# Designing a minibinder against a Desulfovibrionaceae cupin domain

The site on this cupin domain-containing protein from Desulfovibrionaceae posed a mixed chemical problem. Its strands combined aromatic rings, charged side chains and backbone hydrogen-bonding groups, so a binder had to cover greasy surface without leaving polar groups unpaired.

Target sequence: MRQDERNTDVGDRVVFENDEFRIWSIHVPPGGWLHFHRHTRPYYWTVLTEGKARSYHHDGSVWDTQYTVGDTKYLKDLSEDNVFIHDVLNTGDTTLIFSTVELFRQPK

Starting binder, 64 residues: MSPLEQILRYLDAVDRGEAPPNWPALIGELALRLSEEEQRELREVYERRARRRGRRRRPGPAPV

Co-folded model of the target and the binder:
Amino acid sequence: MRQDERNTDVGDRVVFENDEFRIWSIHVPPGGWLHFHRHTRPYYWTVLTEGKARSYHHDGSVWDTQYTVGDTKYLKDLSEDNVFIHDVLNTGDTTLIFSTVELFRQPK
Amino acid sequence: MSPLEQILRYLDAVDRGEAPPNWPALIGELALRLSEEEQRELREVYERRARRRGRRRRPGPAPV
Repeated sequence: MRQDERNTDVGDRVVFENDEFRIWSIHVPPGGWLHFHRHTRPYYWTVLTEGKARSYHHDGSVWDTQYTVGDTKYLKDLSEDNVFIHDVLNTGDTTLIFSTVELFRQPK
Repeated sequence: MSPLEQILRYLDAVDRGEAPPNWPALIGELALRLSEEEQRELREVYERRARRRGRRRRPGPAPV
């Protein structure tokens, strides 16, 4: 598996894009692992399935998360000077499906 | 020195209060250079450190 090709990618497949934002569709089957990747743009995600995951963040922290359909999180303070690097391991028995939106402009 | 060894040295410096202020980004960028196997090793390191420090974080949405 070629890890270096995923260091800047947010997700699996781009499903929409214009000059303001990009929307990713992300599927993580049970036991699936989104390897470490970088976020440099403000983004938000909405989970479309129930499930659970464990994430390891660049600051060494470990996060256990339980998802309920519709859960949404917005991370607005990201830039090339304030990156967020983490992975996501699906620790449950469902497929996790996310709709993730990258914003090309910094929020005011 | 390998990217994994560099990460471990930064983490040791963090424990001594000697790491540069931008150490999380430095470690994160090195993690992007790791092989799949090395990333698994890093996860184990993070697990051990989290247990030693007494708390795992609890439900907050962890994005993609």

The binder met the target through helices 2 and 3 and a C-terminal tail. Each mutant was compared with the parent, the best design at that point. All structures and binding effects were predicted by computer rather than measured.

## Helix 3 against the strands

The first mutant combined E to W at position 47, A to M at 50 and R to L at 57, and its affinity was estimated to be far below the parent's. Binder E47 had formed a salt bridge with target R54 and a hydrogen bond with target Y56, whereas tryptophan only leaned against R54. M50 added little, and L57 shifted onto target V62 and D64. Losing the Y56 bond may have contributed, though the tail also lost packing.

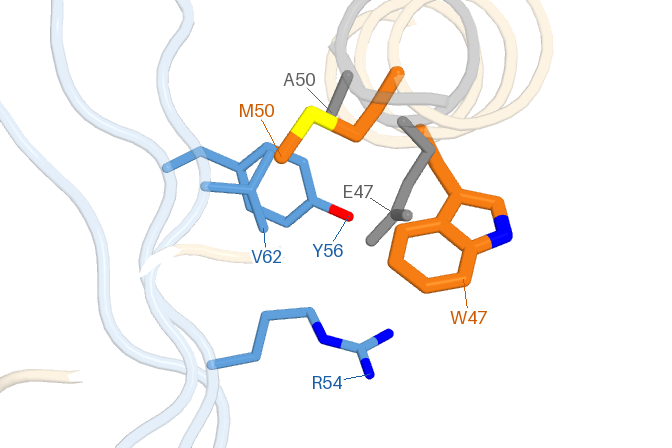
E to W at 47 and A to M at 50 near target R54, Y56 and V62, with old side chains gray, new ones orange and target residues blue. The close-ups each come from a single predicted structure, whose polar contacts are dashed; the description keeps to bonds found in a majority of the models.

R to E at position 40, Y to T at 46 and A to P at 62 were flagged as probably loosening binding. The binder settled into a different pose, with T46 hydrogen-bonded to target N18. Gone were R40's contact with target W33, Y46's with target Y56 and G60, and A62's backbone bonds to target T65 and Y67. Proline lacks an amide hydrogen, which may have disrupted that pairing.

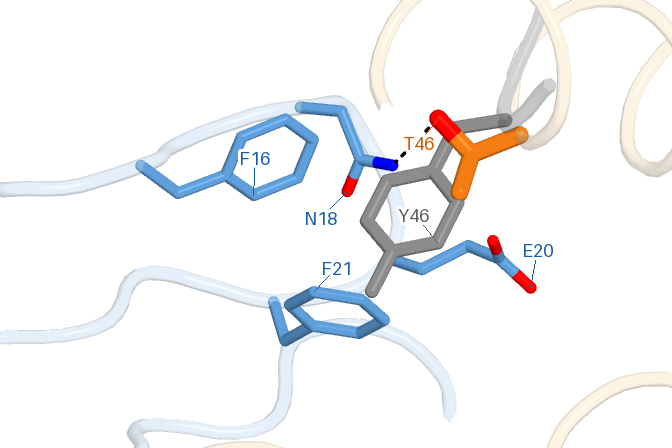
Y to T at 46 near target F16, N18, E20 and F21, with the parent laid onto the mutant's pose.

## The tail and its helical neighbors

Swapped into the parent, I to V at position 27, E to A at 36 and P to L at 61 boosted predicted binding. Like the proline, L61 lay against target W45, but it also reached target D71 and made a backbone hydrogen bond to target K73. Restoring an amide hydrogen plausibly helped the tail pair with the strand. V27 stayed peripheral, and A36 gave up most contact with target W33 and H35. This mutant became the parent.

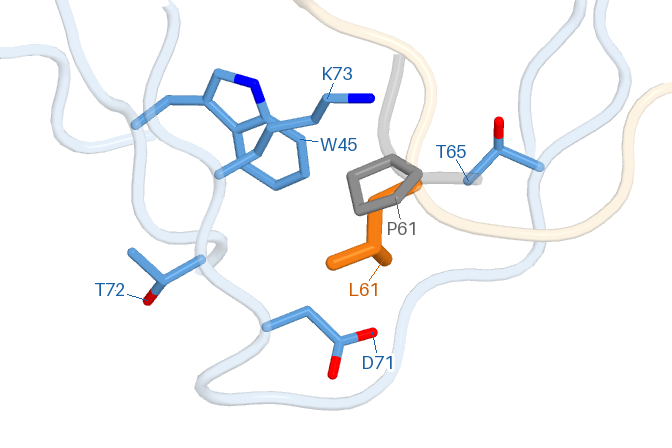
P to L at 61 near target W45, D71 and K73.

For Y to G at position 46, E to D at 47 and V to F at 64, the computed call was much worse. No reliable pose emerged. Glycine removed the ring that had covered target Y56 and could have weakened helix 3, while phenylalanine may have crowded the space V64 occupied beside target W45 and F98.

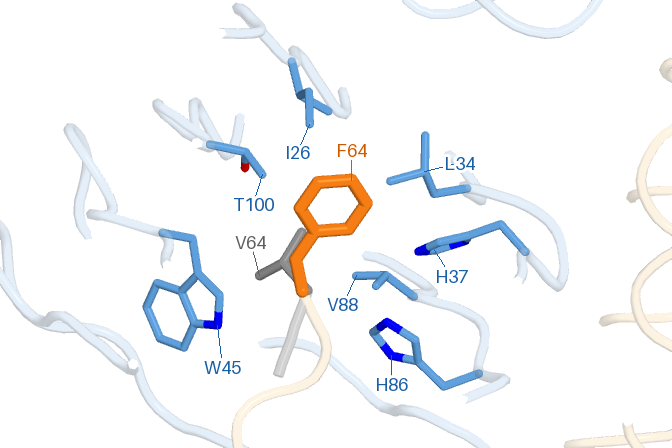
V to F at 64 among target I26, L34, W45 and V88.

With A to E at position 36, R to P at 58 and P to R at 59, the binder was predicted to bind about as before. E36 recovered contact with target W33 and H35, while position 58 lost its packing against target W63, and R59 merely grazed that ring. These changes were either minor or offsetting, and the parent was kept.

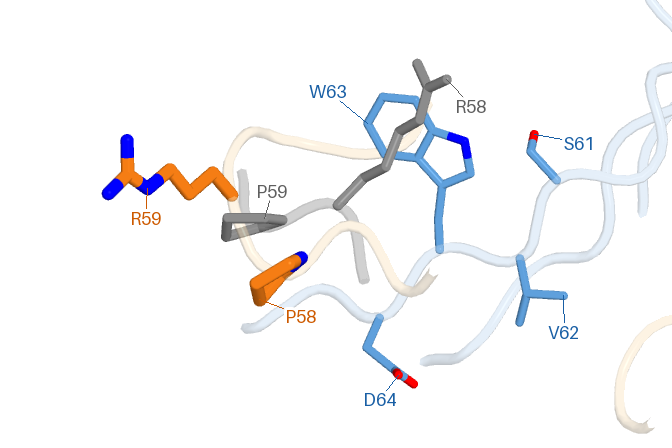
R to P at 58 and P to R at 59 beside target W63 and D64.

The mutant carrying E to D at position 47, R to L at 53 and L to I at 61 had a higher estimated affinity than the parent. D47 kept the hydrogen bond to target Y56 but dropped the salt bridge to target R54, suggesting that the bridge was dispensable. I61 reproduced leucine's contacts, L53 made no lasting ones, and binder R58 newly rested on target S61. The contacts did not clearly explain the gain. All three mutations were carried forward.

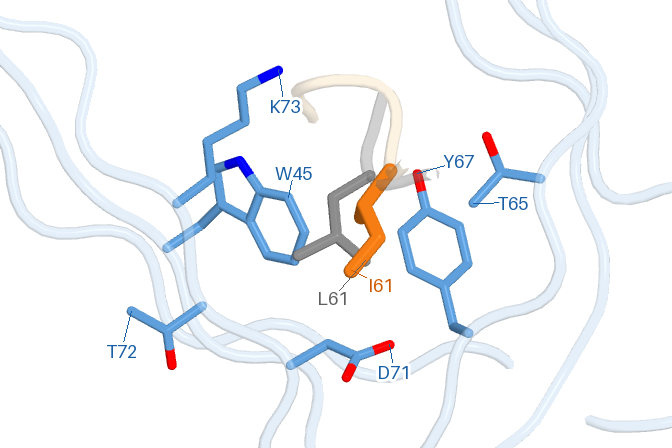
L to I at 61 near target W45, Y67, D71 and K73.

## Helix 2 and the tail's anchors

E to A at position 29, R to K at 43 and V to I at 64 were flagged as probably making binding far looser. A29 lost the salt bridge to target R38 and most contact with target I85. K43 gained a salt bridge to target D87 but left target W33. I64 reached target L34 and V88, trading backbone bonds with target H39 and Y43 for one with H86. The new contacts apparently could not offset the losses.

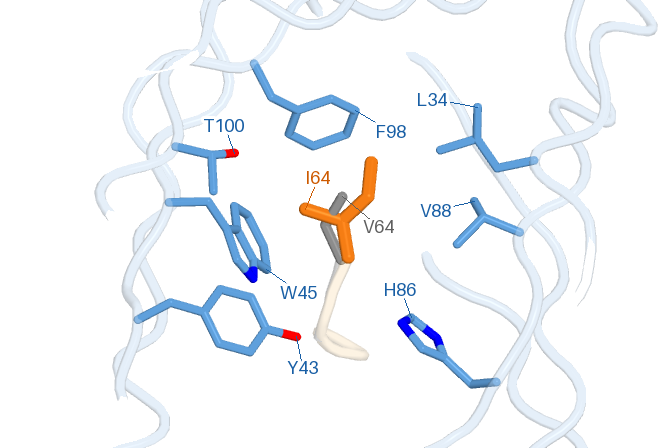
V to I at 64 among target L34, W45, V88 and F98.

Introducing G to Q at position 28, L to N at 32 and I to E at 61 severely impaired predicted binding. The binder could not be placed with confidence. L32 had nestled among target F36, H37, R38 and I85, a setting likely to suit polar asparagine poorly. Glutamate at 61 would have brought a charge beside target W45 and the similarly charged D71.

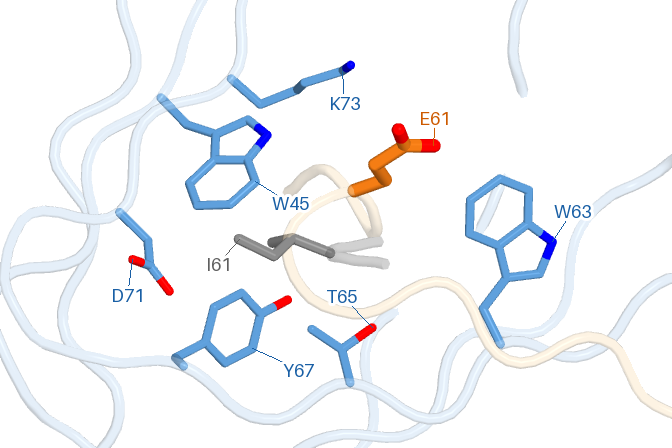
I to E at 61 near target W45, D71 and K73.

For A to F at position 31, D to L at 47 and P to Y at 63, the prediction was much worse, again without a dependable pose. Leucine could not keep D47's hydrogen bond to target Y56. The new rings may also have been too bulky where A31 had met target F36 and P63 had fitted against target L75 and F84.

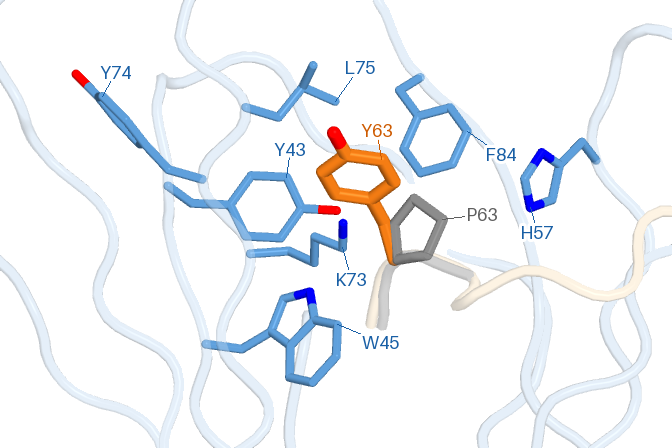
P to Y at 63 near target H57, K73, L75 and F84.

Once A to E at position 36 and I to L at 61 were in place, modelled binding was essentially unchanged. E36 again lay against target W33 and H35, and L61 kept isoleucine's contacts while adding target Y67. Either aliphatic residue seemed to serve at 61, and the extra contact at 36 brought no evident benefit. The parent was retained.

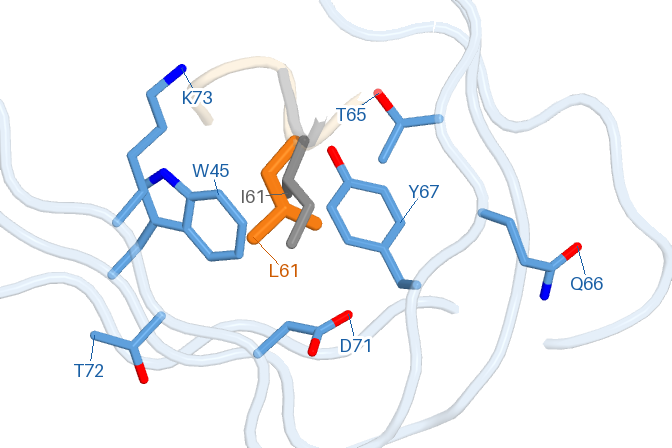
I to L at 61 near target W45, Y67 and K73.

## The helices around target W33, F36 and R38

With L to Y at position 34, Q to M at 39 and P to E at 59, estimated affinity fell far below the parent's. No trustworthy pose was found. Binder L34 and P59 had only brushed the target, but Q39 had lain across target W33 and F36 and hydrogen-bonded to the F36 backbone. Methionine could not supply that bond, making it a plausible cause.

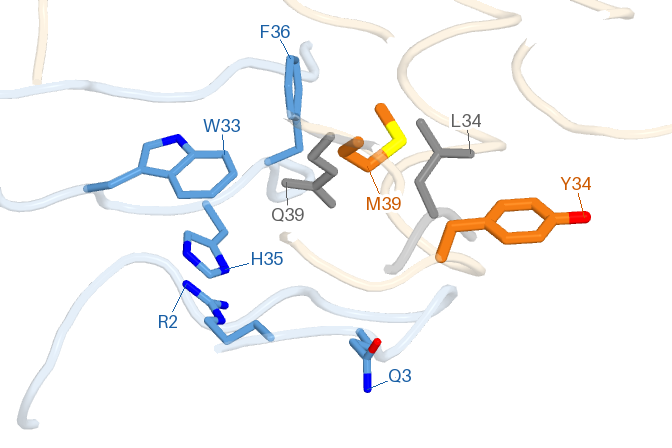
Q to M at 39 and L to Y at 34 near target Q3, W33 and F36, with the mutant laid onto the parent's pose.

P to A at position 24, E to V at 29 and R to V at 49 were flagged as probably much looser in binding, and the pose was uncertain. P24 had rested on target H58 and D59, while R49 had been marginal. Valine at 29, like alanine earlier, removed the acid that paired with target R38.

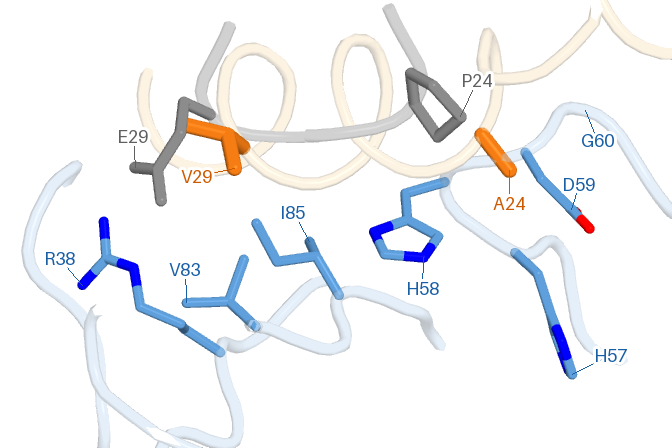
P to A at 24 and E to V at 29 near target R38, H58, D59 and I85, with the mutant laid onto the parent's pose.

Put into the parent, R to E at position 33, A to V at 36 and Q to N at 39 sharply weakened predicted binding. Binder E33 lost the arginine's salt bridge to target E5, while V36 added packing against target W33 and H35. N39 still touched target W33 and F36 but lacked the hydrogen bond to the F36 backbone, presumably because it was too short. Either polar loss could have mattered.

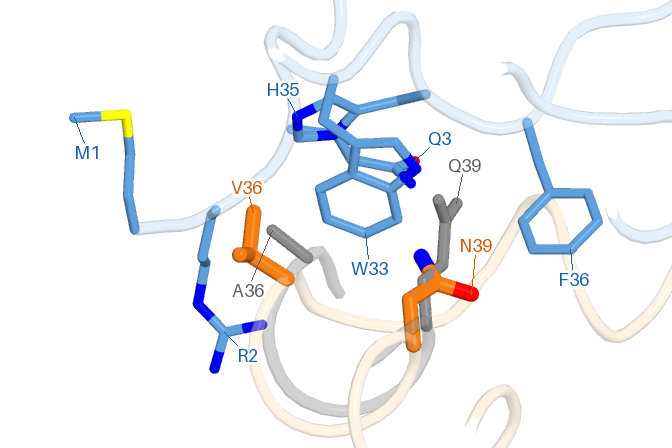
Q to N at 39 and A to V at 36 near target W33, H35 and F36.

## The tail and the helical contact face

For E to K at position 29, S to P at 35 and I to F at 61, the computed call was worse. K29 replaced the partner of target R38 with a like charge, and P35 made no lasting contact. F61 lost isoleucine's packing on target W45 and D71 and its backbone bond to target K73, suggesting that a ring fitted poorly there.

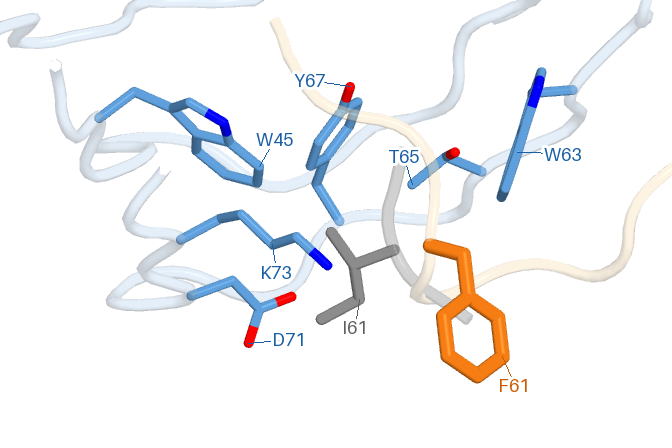
I to F at 61 near target W45, W63 and K73.

Given P to R at position 24, P to M at 59 and G to V at 60, the binder was expected to bind more loosely. R24 kept contact with target D59 but not H58. M59 reached target Q66, and V60 settled on target W63 with a backbone bond to target T65. However, binder I61 lost its bond to target K73 and binder A62 left W63, so the added bulk may have displaced its neighbors.

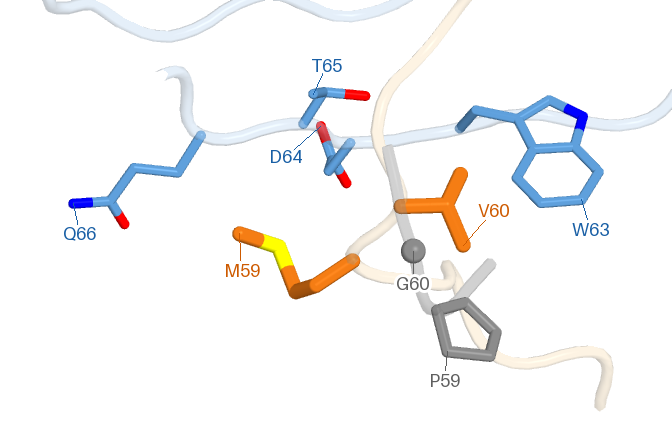
G to V at 60 and P to M at 59 near target W63, T65 and Q66.

The mutant with R to H at position 43 and R to P at 57 was estimated to have higher affinity than the parent. H43 preserved packing on target W33 and Y56 and added a hydrogen bond to target D87, whereas the earlier lysine had reached D87 but left W33. P57 extended onto target V62 and may have stiffened the tail. Binder Y46 also gained a hydrogen bond to the target H57 backbone. Neither mutation was tested alone, and both entered the parent.

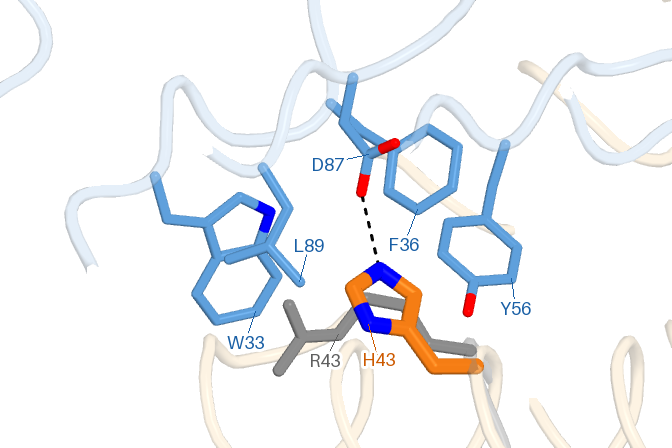
R to H at 43 among target W33, Y56 and D87.

L to A at position 32, E to Q at 38 and L to M at 42 were flagged as probably loosening binding greatly. Binder position 38 had no stable contact either way, and M42 still touched target F36. A32, however, lost leucine's packing against target F36, H37, R38 and I85, and binder P24 and E29 lost packing too. Removing the leucine was the likeliest cause.

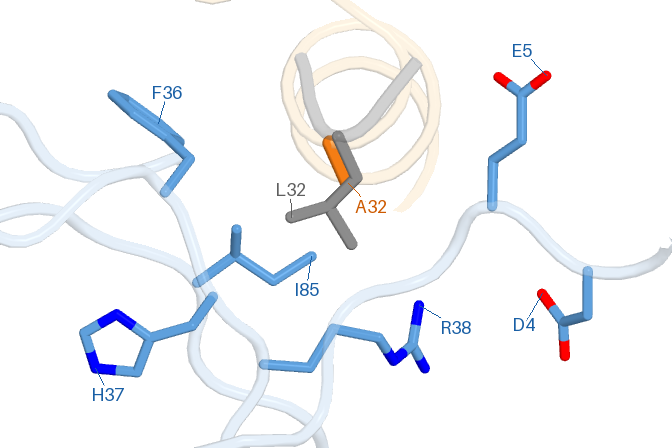
L to A at 32 near target F36, H37, R38 and I85.

## What the target wants from a binder

The best design was the mutant that introduced H43 and P57, which also carried V27, A36, D47, L53 and I61. It was predicted to bind far better than the starting binder, with a confidently modelled interface.

Final binder: MSPLEQILRYLDAVDRGEAPPNWPALVGELALRLSAEEQRELHEVYDRRARRLGRRPRPGIAPV

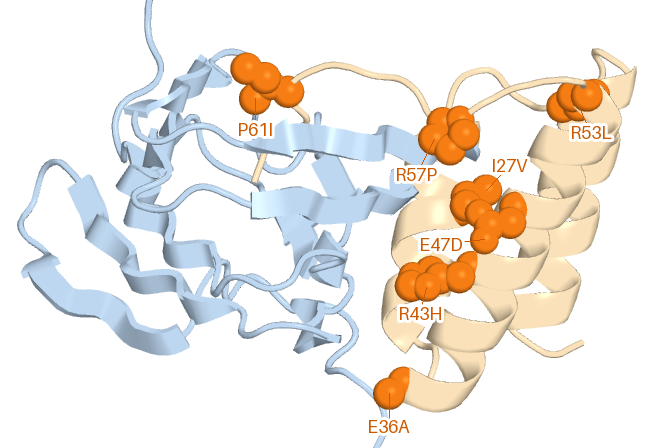
The final complex, with the target pale blue, the binder pale orange and side chains that differ from the start as orange spheres.

Because mutations came in groups, the preferences at single positions remained inferences. On helix 2, the predictions favored an acid at 29 facing target R38 and leucine at 32 against target F36 and I85. On helix 3, they favored glutamine at 39 to reach the target F36 backbone and histidine at 43 to join target W33, Y56 and D87. Tyrosine at 46 and an acid at 47 completed the contact with target Y56.

In the tail, the predictions favored backbone pairing with the target's strands, supported by modest nonpolar side chains: proline at 57, glycine at 60, isoleucine or leucine at 61, alanine at 62, proline at 63 and valine at 64. They argued against rings at 31, 61, 63 or 64, a small or polar residue at 32, and giving up the polar partners of target R38, Y56 and the F36 backbone in exchange for extra packing.